# Substitutions in a minibinder against a ficolin-3-like protein

The target is a ficolin-3-like protein from Bilateria.

Target sequence: MVTGICTLTVKSEYEIPVYFDTGTDGGGWIVIQRRINGSTDFYRGWEEYKAGFGNLMGEFWLGNEYIHQLTASGNRELRVELEDEDGQKAFAHYSHFQVLSEEKGYQLNVSGYTGTAGDSLSYHDGMKFSTFDKDNDLRKGNCAIDYEGAWWYKSCVNSNLNGKYGRPTGAAWYFFNNIWEPMKRVEIKIR

Starting binder sequence: QSLEEMQFELKDFLSRKEREIVYYYRKRLKILRKKGGKAAKQIAEVEAAYRAFLEEKEKEKEAQ

Computed backbone of the complex, before any changes:
Amino acid sequence: MVTGICTLTVKSEYEIPVYFDTGTDGGGWIVIQRRINGSTDFYRGWEEYKAGFGNLMGEFWLGNEYIHQLTASGNRELRVELEDEDGQKAFAHYSHFQVLSEEKGYQLNVSGYTGTAGDSLSYHDGMKFSTFDKDNDLRKGNCAIDYEGAWWYKSCVNSNLNGKYGRPTGAAWYFFNNIWEPMKRVEIKIR
Amino acid sequence: QSLEEMQFELKDFLSRKEREIVYYYRKRLKILRKKGGKAAKQIAEVEAAYRAFLEEKEKEKEAQ
Repeated sequence: MVTGICTLTVKSEYEIPVYFDTGTDGGGWIVIQRRINGSTDFYRGWEEYKAGFGNLMGEFWLGNEYIHQLTASGNRELRVELEDEDGQKAFAHYSHFQVLSEEKGYQLNVSGYTGTAGDSLSYHDGMKFSTFDKDNDLRKGNCAIDYEGAWWYKSCVNSNLNGKYGRPTGAAWYFFNNIWEPMKRVEIKIR
Repeated sequence: QSLEEMQFELKDFLSRKEREIVYYYRKRLKILRKKGGKAAKQIAEVEAAYRAFLEEKEKEKEAQ
């Protein structure tokens, strides 16, 4: 198996194309999101986040329904790889990562942080996914509109990796440098 | 209370435009701090302006 696009069987029923990473931390990672240059618009509605969008060789979101199916067993781990504006690289790892069904709002269950990037995701544990057209956050306003993205918004964020590329509070991971600054590169992956 | 702590406590209150202002202050300070001691007066001036901005936003938050 080499790094690149391959097919993955889901629920013993479907084959879908995925980007597979064989080199990072012993390999075996399915990439579910990538940001590298801002070529893909991530400010999209619920149905697009459900189905997925973008290009597996560039920027993409795999799709909440596929992420749900791939994590439904509850035995997946999450790795977030980040690079800041200055080229500094860091990662966050979560020993438990699950996205629940659409009927449950694609709720995030995440725990077991280790890494070098600081923990900017556990704050969001237990939150439903929100888009500008489906507001499931805990705030009176709409976090997805305010932060121009889609995420497991609370009130509102410690991370916003589906935000606008190149914007201060866009594709950001607050605890990387303790500030709202854009990440130059993001790769989110599960194993 | 450090500027970083004040910034963090306000992070969910600030508007999008105000979050950009915070980023500008932090980036300006980063540049000046690389220059070291000869930028000490400029650093103090920028830190004071940044603190004043955050204190004004704390007052606005408390007034809600």

All structures and binding effects described here are computed, not measured.

## 1. Phe8→Ala/Arg19→Trp

With Phe8→Ala/Arg19→Trp in place, predicted binding is about the same as for the reference (the best design so far, here the starting binder). In binder helix 1, Ala8 gives up most of the aromatic packing against target Tyr174 and Phe175. In helix 2, Trp19 trades arginine's polar bonds to target Asp146, Tyr147 and Thr169 for packing on Thr169, Ile179 and Trp180. Gains and losses may cancel.

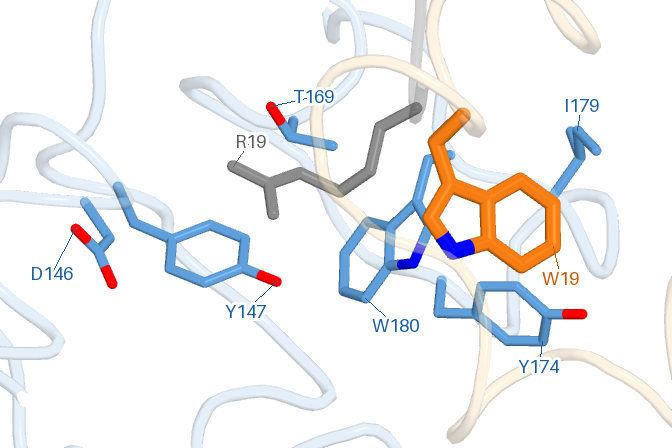
Arg19→Trp near target Asp146, Thr169, Ile179 and Trp180, with the old side chain gray, the new one orange and target residues blue. Dashes in these pictures mark polar contacts in a single prediction; only those that persist from model to model count as bonds in the text.

## 2. Arg19→His/Arg26→Gln

For Arg19→His/Arg26→Gln, the prediction is no appreciable difference. His19 loses the salt bridge to target Asp146 but rests against Thr169 and Trp180. Gln26, also in helix 2, still packs on target Ile179 but drops the hydrogen bonds to the Asn177 and Asn178 backbone. These polar contacts appear dispensable.

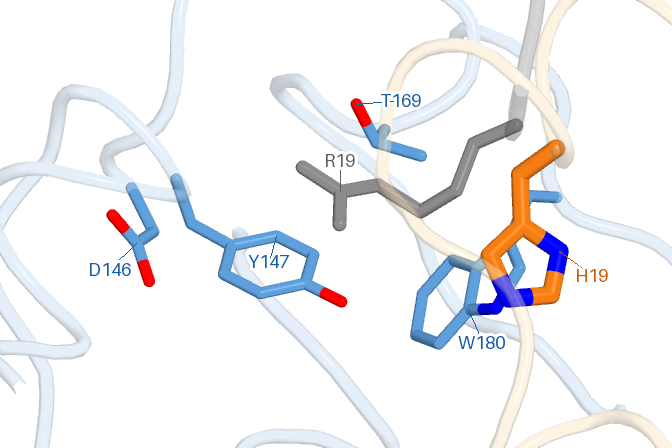
Arg19→His with target Asp146, Tyr147, Thr169 and Trp180.

## 3. Glu4→Tyr/Gln7→Leu/Tyr23→His

Glu4→Tyr/Gln7→Leu/Tyr23→His is a predicted setback, and the mutant cannot be placed reliably on the target. In the reference, Glu4 is peripheral, Gln7 hydrogen-bonds to target Tyr174 and Asn178, and Tyr23 bonds to target Glu85 while packing on Pro168, Glu181 and Pro182. Disturbing both helices may be costly, but no single substitution can be blamed.

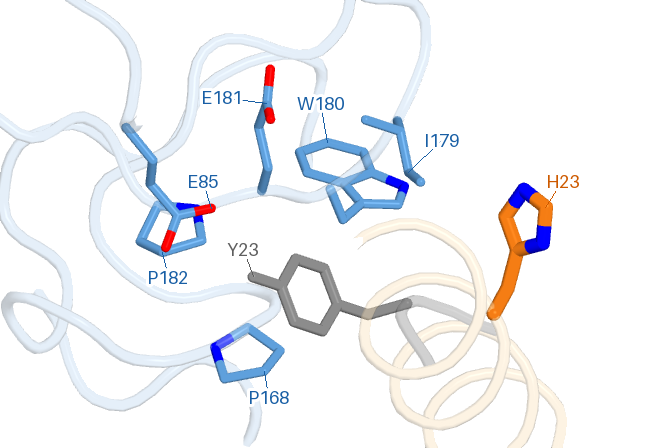
Tyr23→His with target Glu85, Pro168, Glu181 and Pro182.

## 4. Phe8→Asp/Tyr23→Val

Introducing Phe8→Asp/Tyr23→Val yields a mutant expected to bind much like the reference, though in a different pose. Asp8 has no persistent contact, and Val23 only grazes target Ile179. Because the binder moves, this does not show that the original pose can spare both aromatic rings.

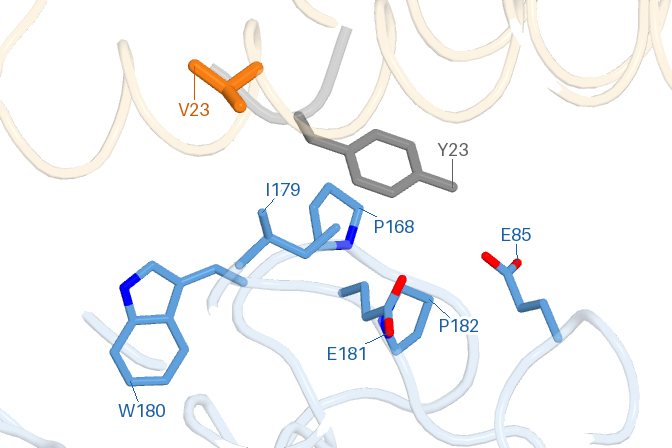
Tyr23→Val with target Glu85, Pro168, Ile179 and Pro182.

## 5. Glu4→Arg/Gln7→His/Tyr23→Ala

Relative to the reference, Glu4→Arg/Gln7→His/Tyr23→Ala is computed to be worse, again without a dependable pose. Alanine cannot supply the ring or hydroxyl that Tyr23 presents to target Glu85, but the helix 1 substitutions could also be responsible.

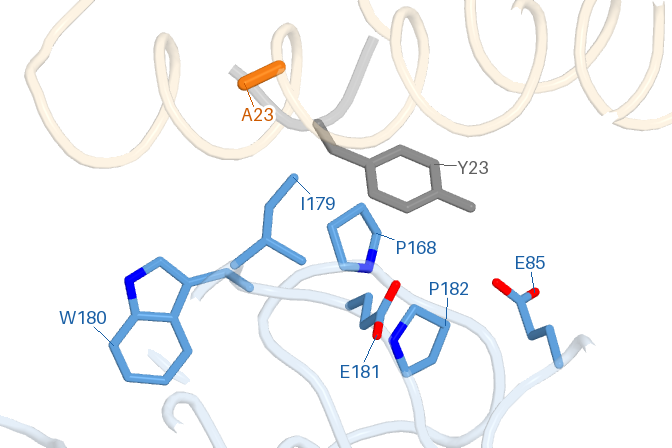
Tyr23→Ala with target Glu85, Pro168, Glu181 and Pro182.

## 6. Arg16→Val/Lys59→Ala

When Arg16→Val/Lys59→Ala enters the binder, predicted affinity rises sharply. Arg16, in helix 2, forms a salt bridge with target Glu148 and a hydrogen bond to the Asp146 backbone; Val16 instead packs on Asp146, Tyr147 and Thr169. Binder Glu20 gains a salt bridge with target Arg167 and a hydrogen bond to Thr169, while binder Arg19 leaves Asp146 and meets Trp180.

A compact nonpolar side chain may let the helix seat better. Position 59, in helix 3, makes no lasting contact, so Val16 is the likelier cause, although it is not tested alone. This mutant becomes the reference.

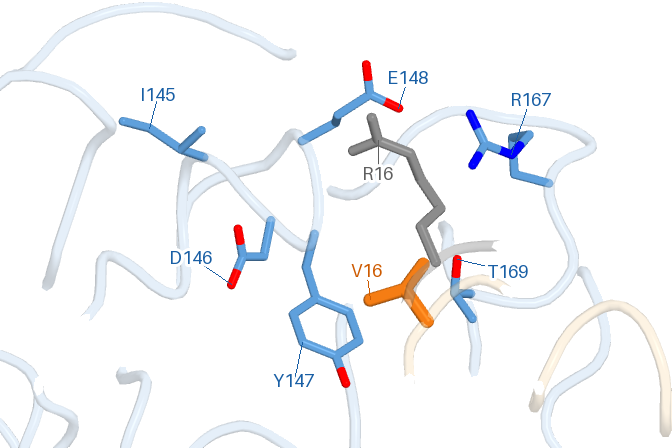
Arg16→Val with target Asp146, Tyr147, Glu148 and Thr169.

## 7. Phe8→Ala/Lys61→Met

With Phe8→Ala/Lys61→Met, modelled binding is stronger than for the reference. Phe8 packs on target Tyr174, which Ala8 hardly reaches, and position 61 in helix 3 stays off the interface. The contacts do not explain the gain. Both substitutions are carried forward.

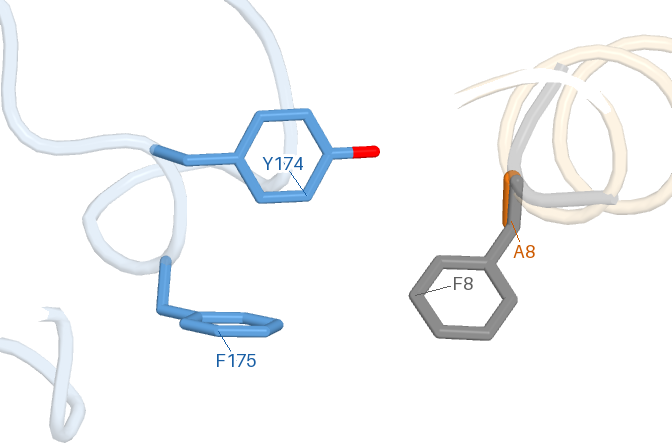
Phe8→Ala with target Tyr174 and Phe175.

## 8. Ser2→Thr/Arg19→Trp/Glu58→Leu

For Ser2→Thr/Arg19→Trp/Glu58→Leu, the computed result is essentially unchanged. Trp19 retains packing on target Thr169 and Trp180 and adds Ile179, but loses the hydrogen bond to Tyr147. Elsewhere in the binder, Gln7 shifts from target Tyr174 to Ile179, Val16 loses Asp146 and Thr169, and Arg26 pairs with Glu181. Positions 2 and 58 have no stable target contact.

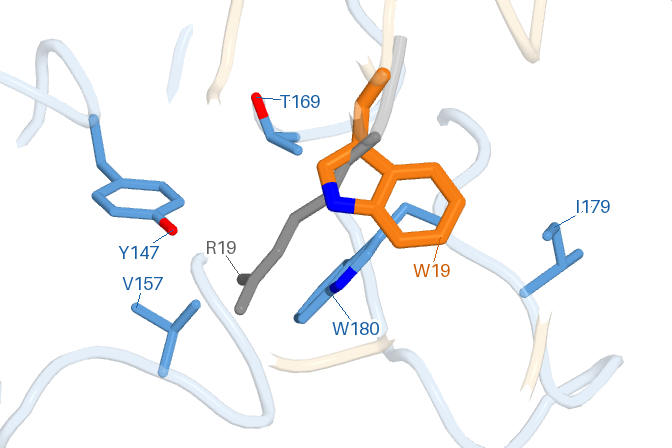
Arg19→Trp with target Tyr147, Thr169, Ile179 and Trp180.

## 9. Ser2→Thr/Arg19→Trp

Ser2→Thr/Arg19→Trp is predicted to be neutral. The contact changes resemble those of mutant 8, without the salt bridge between binder Arg26 and target Glu181. Comparing the two suggests that Glu58→Leu matters little here. The indole's extra packing may merely offset what is lost around it.

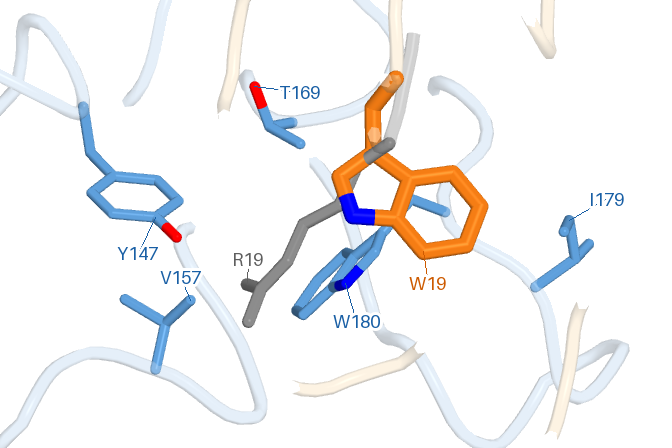
Arg19→Trp beside target Tyr147, Val157, Thr169, Ile179 and Trp180.

## 10. Arg19→Trp/Lys30→His

Introducing Arg19→Trp/Lys30→His gives a weaker predicted binder. Trp19 packs as before, but His30, in helix 2, loses lysine's salt bridge to target Asp86. Since the earlier Trp19 mutants are neutral, the shorter, mostly uncharged histidine is the probable liability.

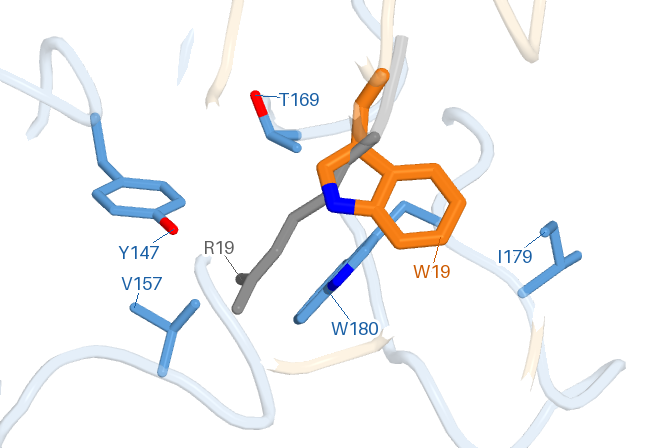
Arg19→Trp among target Tyr147, Thr169, Ile179 and Trp180.

## 11. Val16→Thr/Val22→Trp

Against the reference, Val16→Thr/Val22→Trp is computed to be far worse. Thr16 keeps target Tyr147 and Thr169 but loses Asp146, while Trp22, in helix 2, extends valine's packing on Ile179 to Trp180. Binder Gln7, Arg19 and Glu20 each lose a hydrogen bond. Either polarity at position 16 or bulk at position 22 may unsettle the fit.

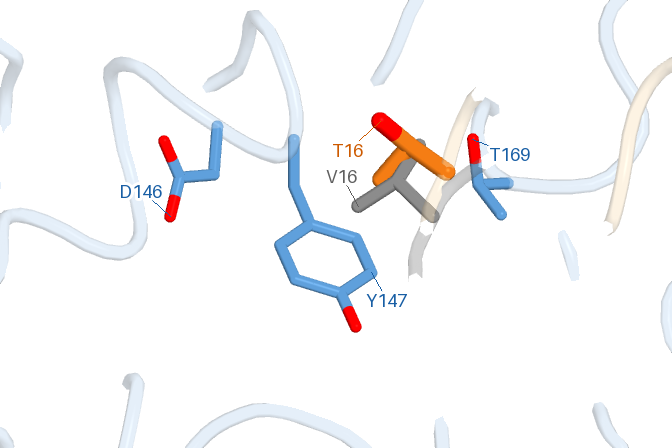
Val16→Thr with target Asp146, Tyr147 and Thr169.

## 12. Val16→Arg/Arg19→Asn

When the binder carries Val16→Arg/Arg19→Asn, expected affinity falls steeply. The restored Arg16 only brushes target Tyr147 and Thr169, and Asn19 loses arginine's hold on Tyr147, Thr169 and Trp180. Neither position now packs well, which plausibly accounts for the decline.

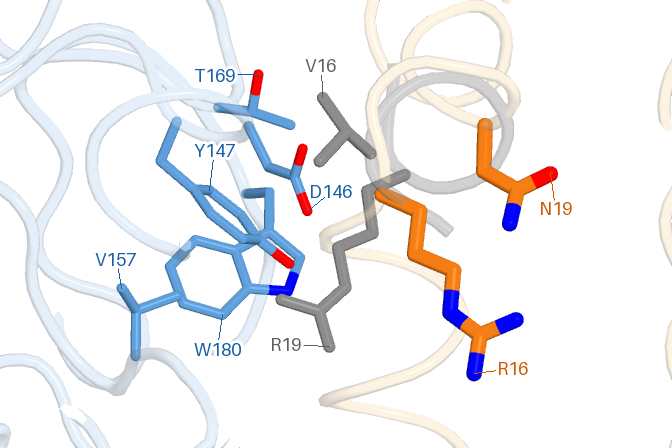
Val16→Arg/Arg19→Asn with target Asp146, Tyr147, Thr169 and Trp180.

## 13. Glu20→Asp/Lys30→Met

With Glu20→Asp/Lys30→Met in place, predicted binding is much weaker. Asp20, one methylene shorter, keeps the salt bridge to target Arg167 and packing on Pro168, but loses the hydrogen bond to Thr169. Neutral Met30 cannot pair with target Asp86. The result agrees with mutant 10 on the value of Lys30, although either substitution may contribute.

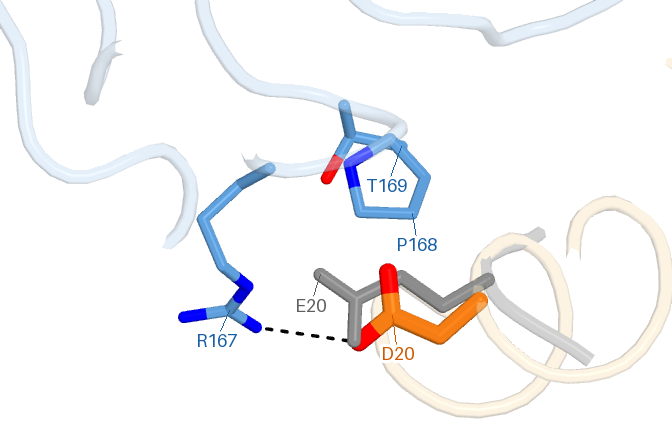
Glu20→Asp with target Arg167, Pro168 and Thr169.

## 14. Gln7→Ile/Val22→Met

For Gln7→Ile/Val22→Met, the prediction is markedly worse. Ile7 cannot hydrogen-bond to target Tyr174, and Met22 makes only glancing contact with Ile179. Binder Val16 and Glu20 also lose contacts, including those with target Thr169. Mutants 8 and 9 tolerate losing the Tyr174 bond, so poorer seating of helix 2 may matter more.

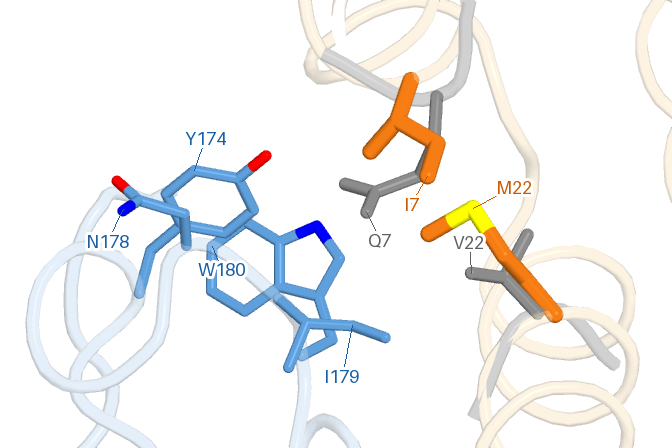
Gln7→Ile/Val22→Met with target Tyr174, Asn178, Ile179 and Trp180.

## 15. Arg19→Trp/Tyr24→Arg/Glu58→Leu

Arg19→Trp/Tyr24→Arg/Glu58→Leu is a predicted improvement. Trp19 again packs on target Thr169, Ile179 and Trp180, and binder Arg26 pairs with Glu181. Arg24, in helix 2, gives up tyrosine's packing on target Pro168 and makes no lasting contact. This mutant differs from the neutral mutant 8 only in having Arg24 and retaining Ser2, and the contacts do not account for its advantage. All three substitutions are kept.

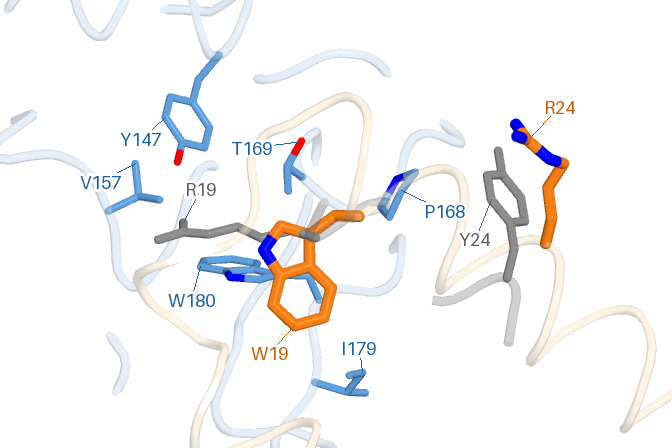
Arg19→Trp/Tyr24→Arg with target Pro168, Thr169, Ile179 and Trp180.

## Final design and target preferences

Mutant 15 is the best design overall, with a confidently modelled interface and far stronger predicted binding than the starting binder. It carries Phe8→Ala/Arg16→Val/Arg19→Trp/Tyr24→Arg/Glu58→Leu/Lys59→Ala/Lys61→Met.

Final binder sequence: QSLEEMQAELKDFLSVKEWEIVYRYRKRLKILRKKGGKAAKQIAEVEAAYRAFLEEKLAEMEAQ

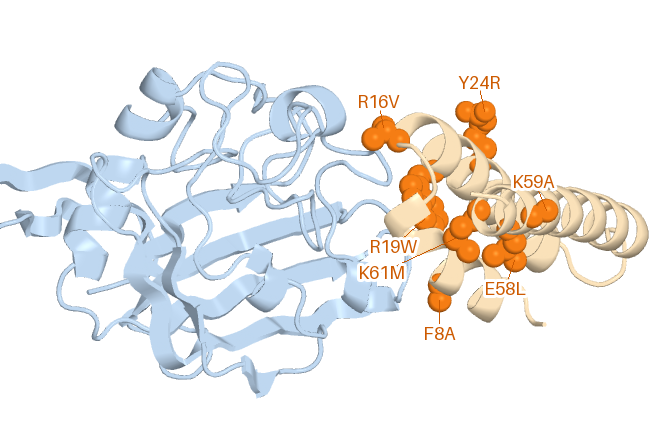
The final complex, with the target pale blue, the binder pale orange and side chains that differ from the start as orange spheres.

The predictions favor an interface carried mainly by binder helix 2. Position 16 suits a compact nonpolar residue against target Tyr147, and position 19 a large side chain, tryptophan or arginine, against target Thr169 and Trp180. The favored designs keep valine at 22 and Tyr23, which engages target Glu85, Pro168 and Pro182.

Complementary charges accompany this packing: binder Glu20 pairs with target Arg167, Arg26 with Glu181, and Lys30 with Asp86 and Glu181. From helix 1, Gln7 packs on target Ile179 and Lys11 hydrogen-bonds to Asn158, while position 8 needs no aromatic ring.

The predictions disfavor removing the positive charge at 30. With less certainty, because these substitutions come in combinations, they also argue against polar residues at 16, asparagine at 19, a shorter acid at 20, larger residues at 22 and replacing Gln7.